# Antibody Fv variants against a Microviridae nonstructural protein

The target is a nonstructural protein from Microviridae sp., possibly a single domain of it.

Target sequence: MKYVYSVFDKKAGVYCTPFVSHSDATATRDFRQAVNDPSTQVCKYASDFELFCLGAWDEDVGSLQPTASPVFVVNGMSLQEAS

Starting Fv, with VH and VL each numbered sequentially: VH: EVQLVESGGGLVQPGGSLRLSCAASGYTFDDKFMHWVRQAPGKGLEWVGMILPFDQYTRFNPNFKDRFTISADTSKNTAYLQMNSLRAEDTAVYYCATNVDYAFTLGYWGQGTLVTVSS VL: DIQMTQSPSSLSASVGDRVTITCKSSQSISYSSGGNTYLAWYQQKPGKAPKLLIYWGDKLQSGVPSRFSGSGSGTDFTLTISSLQPEDFATYYCQQILKAPFTFGQGTKVEIK

Structure prediction before any mutation:
């Protein structure tokens, strides 16, 4: 069982392209890496970006099981080591 | 049921060291940030720092970064606060707390452990 | 660092009174649309750990009585107790959760007359 995540851009009012990850922790690690990479918009505007879980991905049967609404995981600013 | 139990508090002399433990149960320890928060007698709450046990990622209140370290042992579901070069002003109740409900809000707290720094 | 300032530092009120406690941040911790308010409110009784009351500025934590509510935006936030009860004697703290260090307000002590 894996999970589907997306980064919400609060300024644009849209969710970025979703991605699959094993858990909130692995998705958070990937998001944290982007937030601290100076070449990314997520790093430049960390307070505008929030990580959400959108649902489960059952890779054994090819089933996508979305949540009723996106579930908040973590905000970008909280993971940024230098502003 | 989420439970957090702090231990390791006690009396220590100025300049000494002490290691606090926070044993966690009832949730996936690796996936959630564990926070340390302290409260000096008669004073307010002060955020000390946090760790994500999955990869040992830590953040600290700058007031403590050179004297305190935070670690976690995922095989024991236990977080640690190592305090070195203790001063009288570090006398406080130390709490661990976690954000199990998908926010950096601290929904679950331990009972706290008292650290007294006195000569 | 984001500084959090609570007022008043203490207050006395009677059972049944409406009580308000304010919290001001040194910079904005909310968005006017599409985002969370990065503020939590805690209650602490003497000798006990803090208890979460309100998260994301206005969301009531499970098991918390509905007489508690949070409001505000930008830099100005309010915790309201609509009808004060004897068990509400405590100290109340706000906390910003936007960026580390995740600072608390100084606390507001509520005493029942």
């Amino acid at each position: 069982m894996k999970y589907v995540y997306s980064v919400f851009d609060k300024k644009a009012g849209v969710y970025c392209t979703p991605f699959v990850s094993h858990s909130d922790a692995t998705a958070t690690r990937d998001f944290r890496q982007a937030v601290n990479d100076p070449s990314t918009q997520v790093c430049k505007y960390a307070s505008d970006f929030e990580l959400f879980c959108l649902g489960a991905w059952d890779e054994d049967v090819g089933s996508l099981q979305p949540t009723a609404s996106p579930v908040f995981v973590v905000n970008g600013m909280s993971l940024q080591e230098a502003s | 049921e989420v439970q957090l139990v702090e231990s390791g508090g006690g009396l220590v002399q100025p300049g000494g060291s002490l290691r606090l433990s926070c044993a966690a149960s009832g949730y996936t320890f690796d996936d959630k940030f564990m926070h340390w928060v302290r409260q000096a007698p008669g004073k307010g709450l002060e955020w000390v720092g946090m760790i994500l046990p999955f990869d040992q990622y830590t953040r600290f209140n700058p007031n403590f970064k050179d004297r305190f370290t935070i670690s976690a042992d995922t095989s024991k579901n236990t977080a640690y606060l190592q305090m070195n070069s203790l001063r009288a002003e570090d006398t406080a109740v130390y709490y661990c707390a976690t954000n199990v409900d998908y926010a950096f809000t601290l929904g679950y707290w331990g009972q706290g452990t008292l650290v007294t720094v006195s000569s | 660092d984001i500084q959090m300032t609570q007022s008043p530092s203490s207050l006395s009120a009677s059972v049944g009174d409406r009580v308000t406690i304010t919290c001001k941040s040194s910079q904005s911790i909310s968005y006017s649309s599409g985002g969370n308010t990065y503020l939590a409110w805690y209650q602490q009784k003497p000798g006990k750990a803090p208890k979460l009351l309100i998260y994301w500025g206005d969301k009531l934590q499970s098991g918390v009585p509905s007489r508690f509510s949070g409001s505000g935006s930008g830099t100005d936030f309010t915790l309201t107790i609509s009808s004060l009860q004897p068990e509400d004697f405590a100290t109340y703290y706000c906390q910003q959760i936007l960026k580390a260090p995740f600072t608390f307000g100084q606390g507001t002590k509520v005493e029942i007359k």

All structures and binding effects here are predictions from computed models, not measurements.

Variant 1. With VH Tyr57Trp and VH Val100Asn, the predicted hold on the target tightens. In CDR-H2, Tyr57 packs on target Arg32 and Glu81 and hydrogen-bonds to the Leu79 backbone. The larger indole packs on Arg32 and Leu79 and hydrogen-bonds to Glu81. Position 100 makes no steady contact either way, but its contribution cannot be separated. Both mutations enter the incumbent, the best design so far.

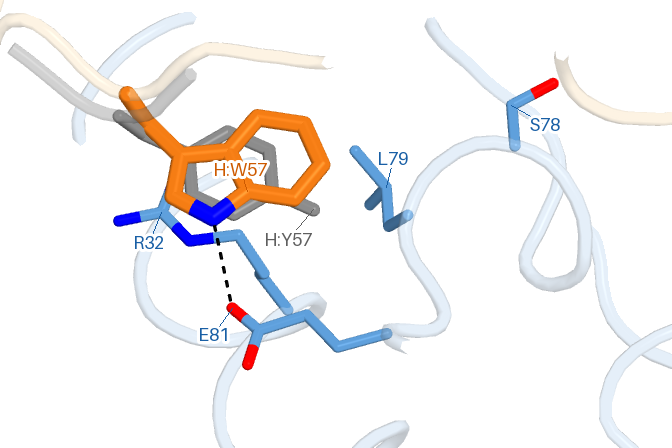
VH Tyr57Trp beside target Arg32, Leu79 and Glu81, with the old side chain gray, the new one orange and the target's residues blue. In every panel, a dashed line is a polar contact in that particular model; some don't hold up in repeat predictions, and the text doesn't count them.

Variant 2. If VL Tyr38Lys, Ile97Ser and Phe102Asn are applied, predicted binding falls sharply. In the incumbent, Tyr38 hydrogen-bonds to target Lys10 and Glu50 and packs on Asn75, Ile97 grazes Asn75, and Phe102 rests on Ser78. The variant cannot be placed reliably, so the cost of losing two rings is only a plausible explanation.

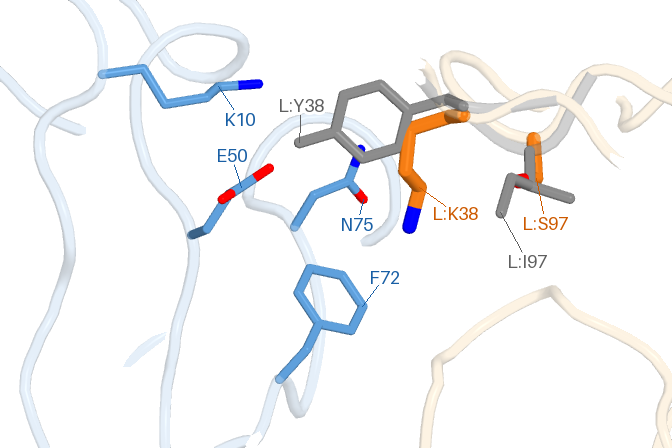
VL Tyr38Lys and Ile97Ser, overlaid on the earlier pose, near target Lys10, Glu50 and Asn75.

Variant 3. VH Asp55Ile with VL Tyr31Val is expected to weaken binding greatly. Asp55 forms a salt bridge with target Arg32, while Tyr31 packs on Lys10 and hydrogen-bonds to Asp48 and the Ser47 backbone. The new pose is uncertain, but neither aliphatic side chain could supply those polar bonds.

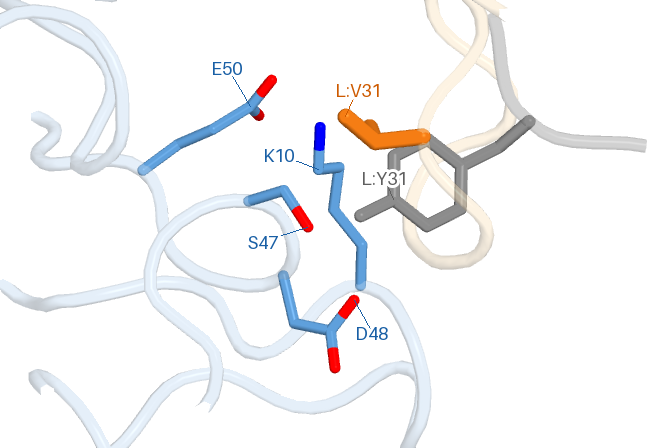
VL Tyr31Val, overlaid on the earlier pose, near target Lys10, Ser47 and Asp48.

Variant 4. VH Arg59Thr and VL Leu98Tyr render the binder less potent in the prediction. Arg59 reaches the backbone of target Ser78 and Gln80. Leu98, in CDR-L3, packs on Met77 and hydrogen-bonds through its backbone to Asn75 and Ser78. No dependable pose emerges; threonine may be too short, or tyrosine too bulky.

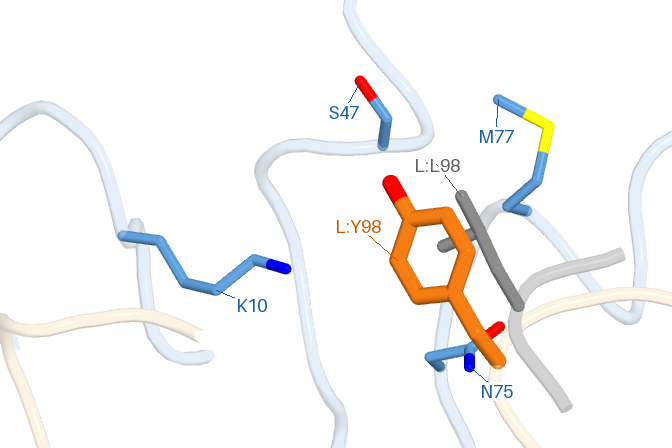
VL Leu98Tyr near target Asn75 and Met77.

Variant 5. VH Trp57Tyr with VL Leu98Phe counts as a predicted loser for binding. The reversion removes the indole from target Arg32, Leu79 and Glu81, and a ring again replaces the leucine beside Met77. The pose is unresolved. Two setbacks now involve an aromatic at VL 98, although neither isolates it.

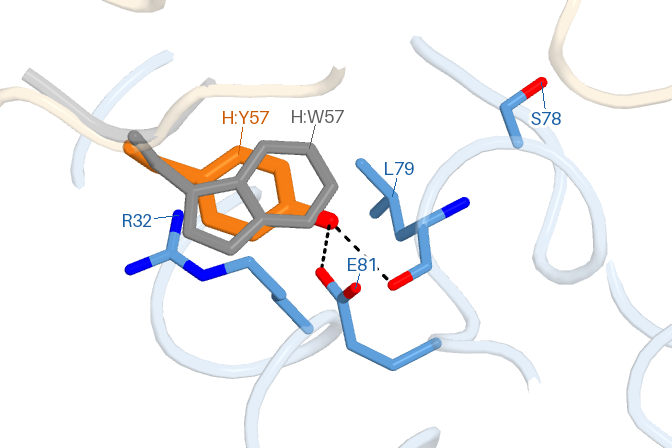
VH Trp57Tyr near target Arg32, Leu79 and Glu81.

Variant 6. For VL Ile97Val, the predicted outcome is a gain of affinity. Isoleucine only brushes target Asn75, and valine brushes Asn75 and Ser78, which hardly explains the gain. Removing one carbon may help CDR-L3 settle. Val97 joins the incumbent.

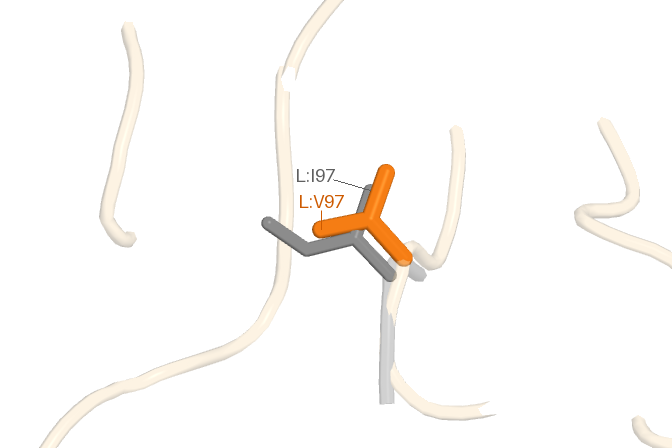
VL Ile97Val, with no target residue close enough to be drawn.

Variant 7. With VH Asp31Gly and Phe104Tyr, the modelled hold loosens greatly. Asp31 lies lightly against target Ser23, Asp24 and Ala25, and Phe104 packs on Val74. With no trustworthy pose, the cause stays open: glycine may make CDR-H1 too flexible, or the added hydroxyl may fit poorly.

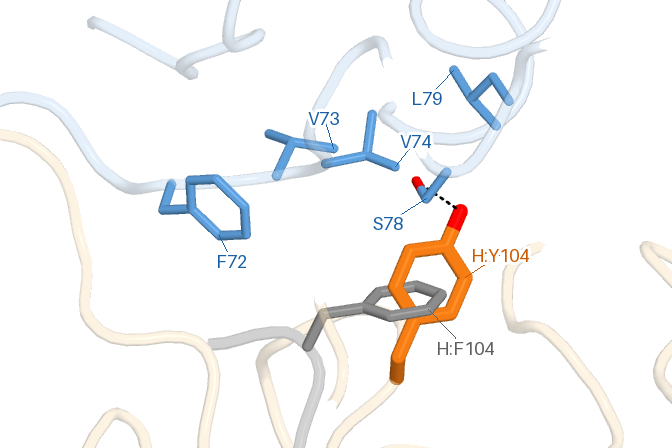
VH Phe104Tyr near target Phe72, Val74 and Ser78.

Variant 8. If VH Phe54His is applied, predicted binding drops steeply. Phe54 packs on Ala25, Thr26 and Arg29 of a target helix. The variant has no reliable pose, but a smaller, more polar ring probably covers this surface less well.

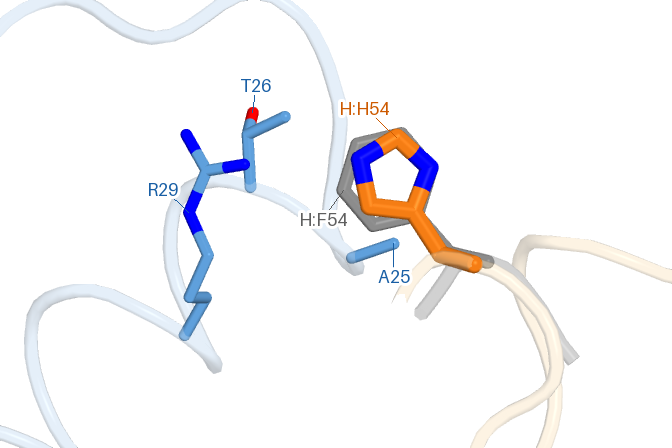
VH Phe54His near target Ala25, Thr26 and Arg29.

Variant 9. VL Tyr38Asp is expected to weaken binding. Tyrosine hydrogen-bonds to target Glu50 and packs on Asn75. Aspartate forms a salt bridge with Lys10 but brings its negative charge close to Glu50. Repulsion and lost packing apparently outweigh both the bridge and new packing by VH Phe104 on target Phe72 and Ser78.

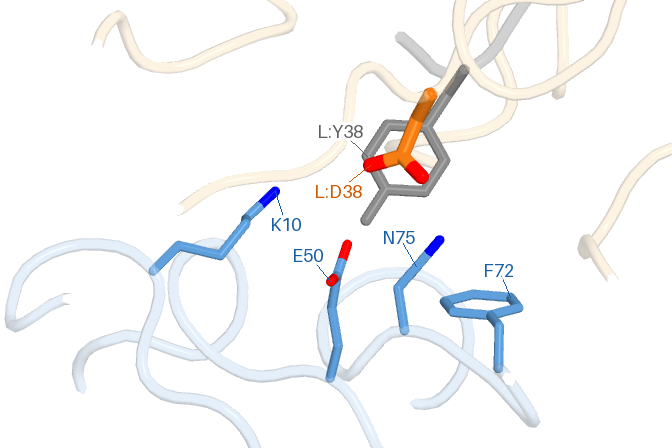
VL Tyr38Asp near target Lys10, Glu50 and Asn75.

Variant 10. VH Ala103Ser and Phe104Asn render the binder neither more nor less potent, as modelled. These CDR-H3 mutations exchange packing on target Val74 for glancing contacts with Asn75 and Ser78, while position 103 stays marginal beside Phe72. Elsewhere, VH gains contacts at target Asp24 and Ala25 and loses packing on Thr28 and Leu79, changes that may cancel. The incumbent stands.

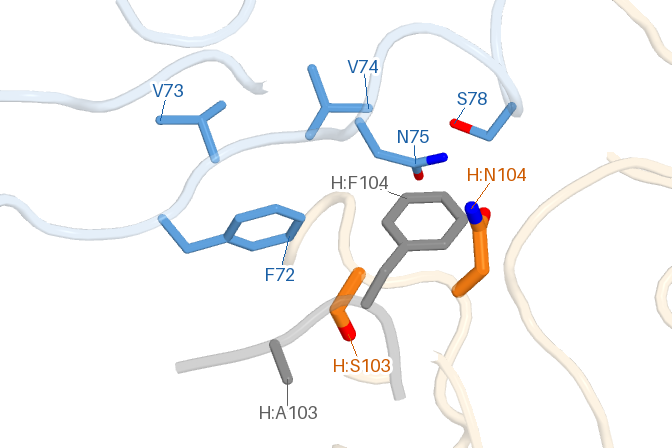
VH Phe104Asn and Ala103Ser near target Phe72, Val74, Asn75 and Ser78.

Variant 11. VH Ala103Ser and Phe104Asn with VL Asp58Ser count as a predicted winner for binding. Asn104 gives up the phenylalanine's contact with target Val74 but now packs on Phe72 and hydrogen-bonds to Asn75, while Ser103 only skims Phe72. VH Asp31 gains a bond to the target Ala25 backbone, and VL Leu98 loses one to Ser78. Comparison with variant 10 credits Asp58Ser in this setting. Neither residue at VL 58 steadily touches the target, so the effect is presumably indirect. All three mutations are kept.

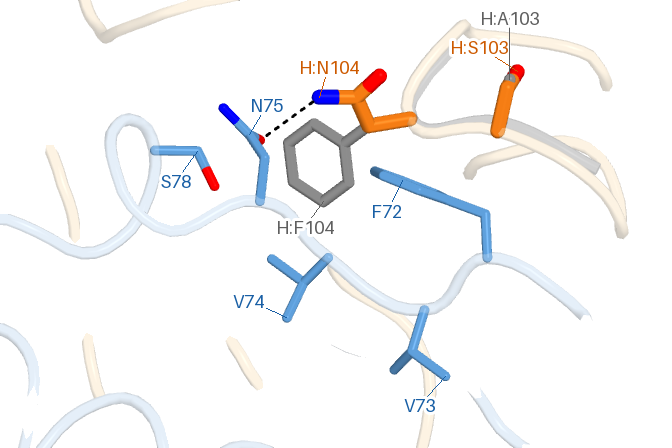
VH Phe104Asn and Ala103Ser near target Phe72, Val74 and Asn75.

Variant 12. For VL Tyr38Asp, now on the updated incumbent, the predicted outcome is a large loss of affinity. Hydrogen bonds to target Lys10 and Glu50 and packing on Asn75 give way to the Lys10 salt bridge and a like charge beside Glu50. A carboxylate again seems ill suited to this mixed-charge site.

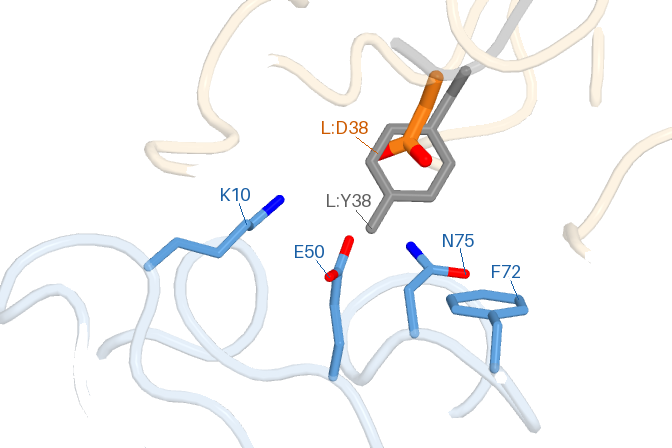
VL Tyr38Asp near target Lys10, Glu50 and Asn75.

Variant 13. With VL Trp56Ile, the predicted hold loosens. The CDR-L2 tryptophan packs on target Phe72, whereas isoleucine makes no lasting contact. The bonds from VH Asp31 to target Ala25 and from VH Asn104 to target Asn75 also vanish, suggesting that the broad indole helps seat the whole Fv.

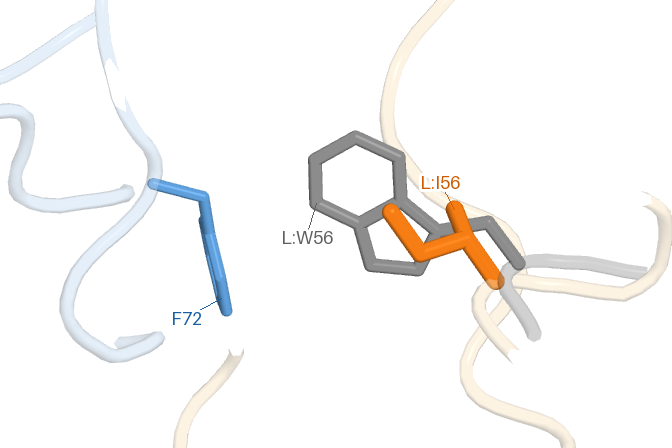
VL Trp56Ile near target Phe72.

Variant 14. If VL Tyr38Phe is applied, predicted binding goes down. The ring still packs, on target Glu50, Phe72 and Asn75, but the hydrogen bonds to Lys10 and Glu50 are gone. Since only the hydroxyl is removed, the site appears to need a polar tip as well as a ring.

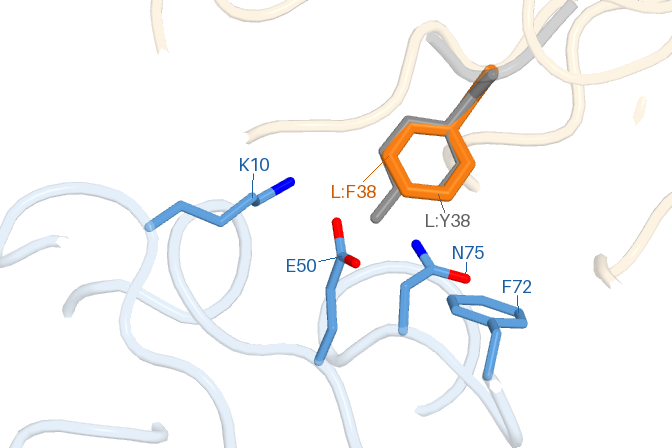
VL Tyr38Phe near target Lys10, Glu50, Phe72 and Asn75.

Variant 15. VH Arg59Pro is expected to weaken binding severely. Arginine hydrogen-bonds to the backbone of target Ser78 and Gln80; proline has no donor and makes no steady contact. It may also distort CDR-H2, since VH Leu52 loses target Thr28 and the contacts around target Asp24 and Ala25 rearrange.

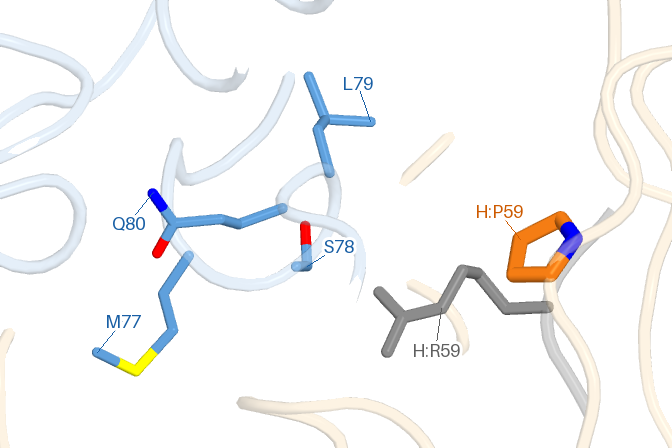
VH Arg59Pro near target Ser78, Leu79 and Gln80.

Variant 16. VH Trp57Ile and Asp101Trp render the binder far less potent in the prediction. Trp57 covers target Arg32, Leu79 and Glu81 and hydrogen-bonds to the last, while Asp101 just reaches Val71. The pose becomes uncertain, and either the lost indole or the new bulk in CDR-H3 could be responsible.

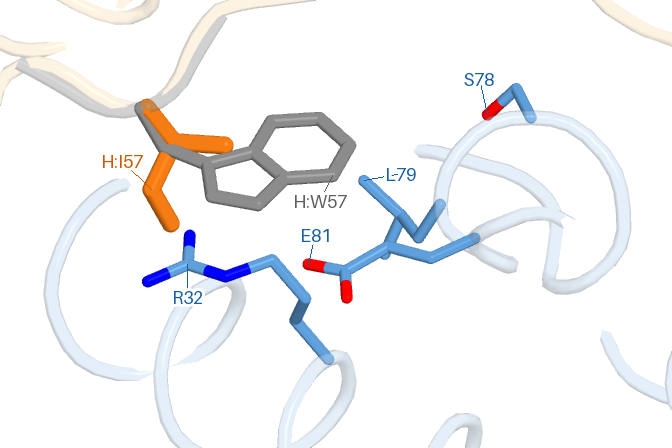
VH Trp57Ile, overlaid on the earlier pose, near target Arg32, Leu79 and Glu81.

Variant 17. VH Thr105Ser with VL Gln61Glu counts as a predicted winner for binding. Neither position has a steady target contact before or after, so contacts do not explain the result. Loop conformation or overall charge might. Both mutations pass into the incumbent.

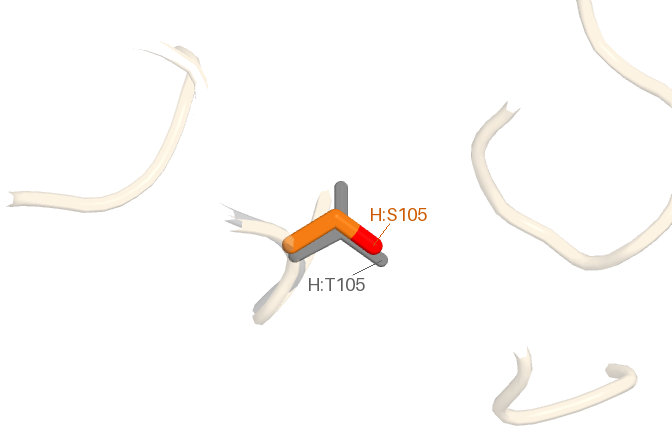
VH Thr105Ser, with no target residue close enough to be drawn.

Variant 18. For VH Phe54Tyr and Asn104Trp, the predicted outcome is a large loss of affinity. Tyr54 retains the packing on target Ala25, Thr26 and Arg29 and adds a hydrogen bond to Arg29. Trp104 spreads across Phe72, Val74 and Ser78 but forfeits the bond to Asn75. The added contacts do not account for the loss; strain or poorly satisfied polar groups at either position could.

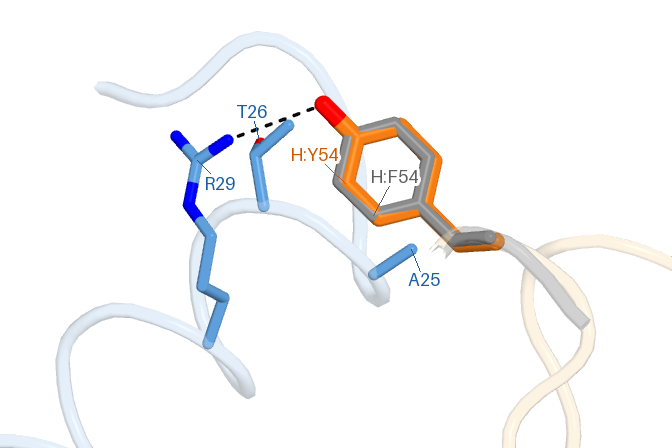
VH Phe54Tyr near target Ala25, Thr26 and Arg29.

The best design overall is variant 17, predicted to bind far better than the starting Fv, with a confidently modelled interface. It carries VH Tyr57Trp, Val100Asn, Ala103Ser, Phe104Asn and Thr105Ser, and VL Asp58Ser, Gln61Glu and Ile97Val.

Final sequence: VH: EVQLVESGGGLVQPGGSLRLSCAASGYTFDDKFMHWVRQAPGKGLEWVGMILPFDQWTRFNPNFKDRFTISADTSKNTAYLQMNSLRAEDTAVYYCATNNDYSNSLGYWGQGTLVTVSS VL: DIQMTQSPSSLSASVGDRVTITCKSSQSISYSSGGNTYLAWYQQKPGKAPKLLIYWGSKLESGVPSRFSGSGSGTDFTLTISSLQPEDFATYYCQQVLKAPFTFGQGTKVEIK

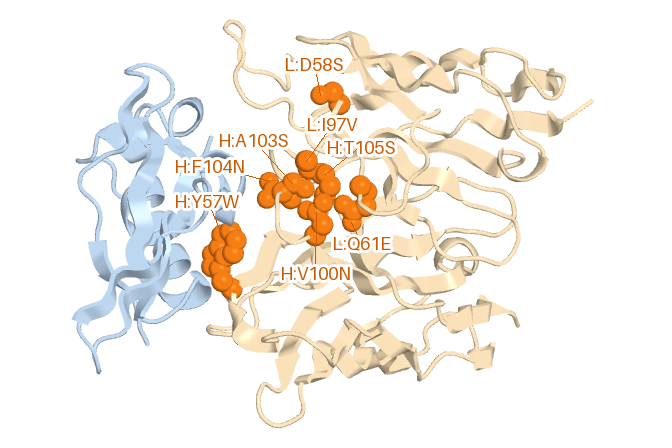
The final complex, with the target pale blue, the binder pale orange and side chains that differ from the start as orange spheres.

The predictions favor a binder that sets aromatic rings against this target and supports them with specific polar bonds. The single mutations point to phenylalanine at VH 54 on the target helix at Ala25 to Arg29, tryptophan at VL 56 on target Phe72, tyrosine with its hydroxyl at VL 38 beside target Glu50, and arginine at VH 59 reaching the target Gln80 backbone.

Supported only by combined mutations are VH Asp55 and Trp57 around target Arg32, VH Asn104 at target Asn75, VL Tyr31 at target Lys10 and Asp48, and VL Leu98 and Phe102 at target Met77 and Ser78. At the margins, the models prefer the smaller valine at VL 97 and an uncharged serine at VL 58.

They disfavor a carboxylate facing target Glu50, histidine at VH 54, proline at VH 59, a smaller aliphatic residue at VL 56 and, less certainly, rings at VL 98 or larger rings at VH 104. An extra salt bridge or wider packing does not by itself improve predicted binding.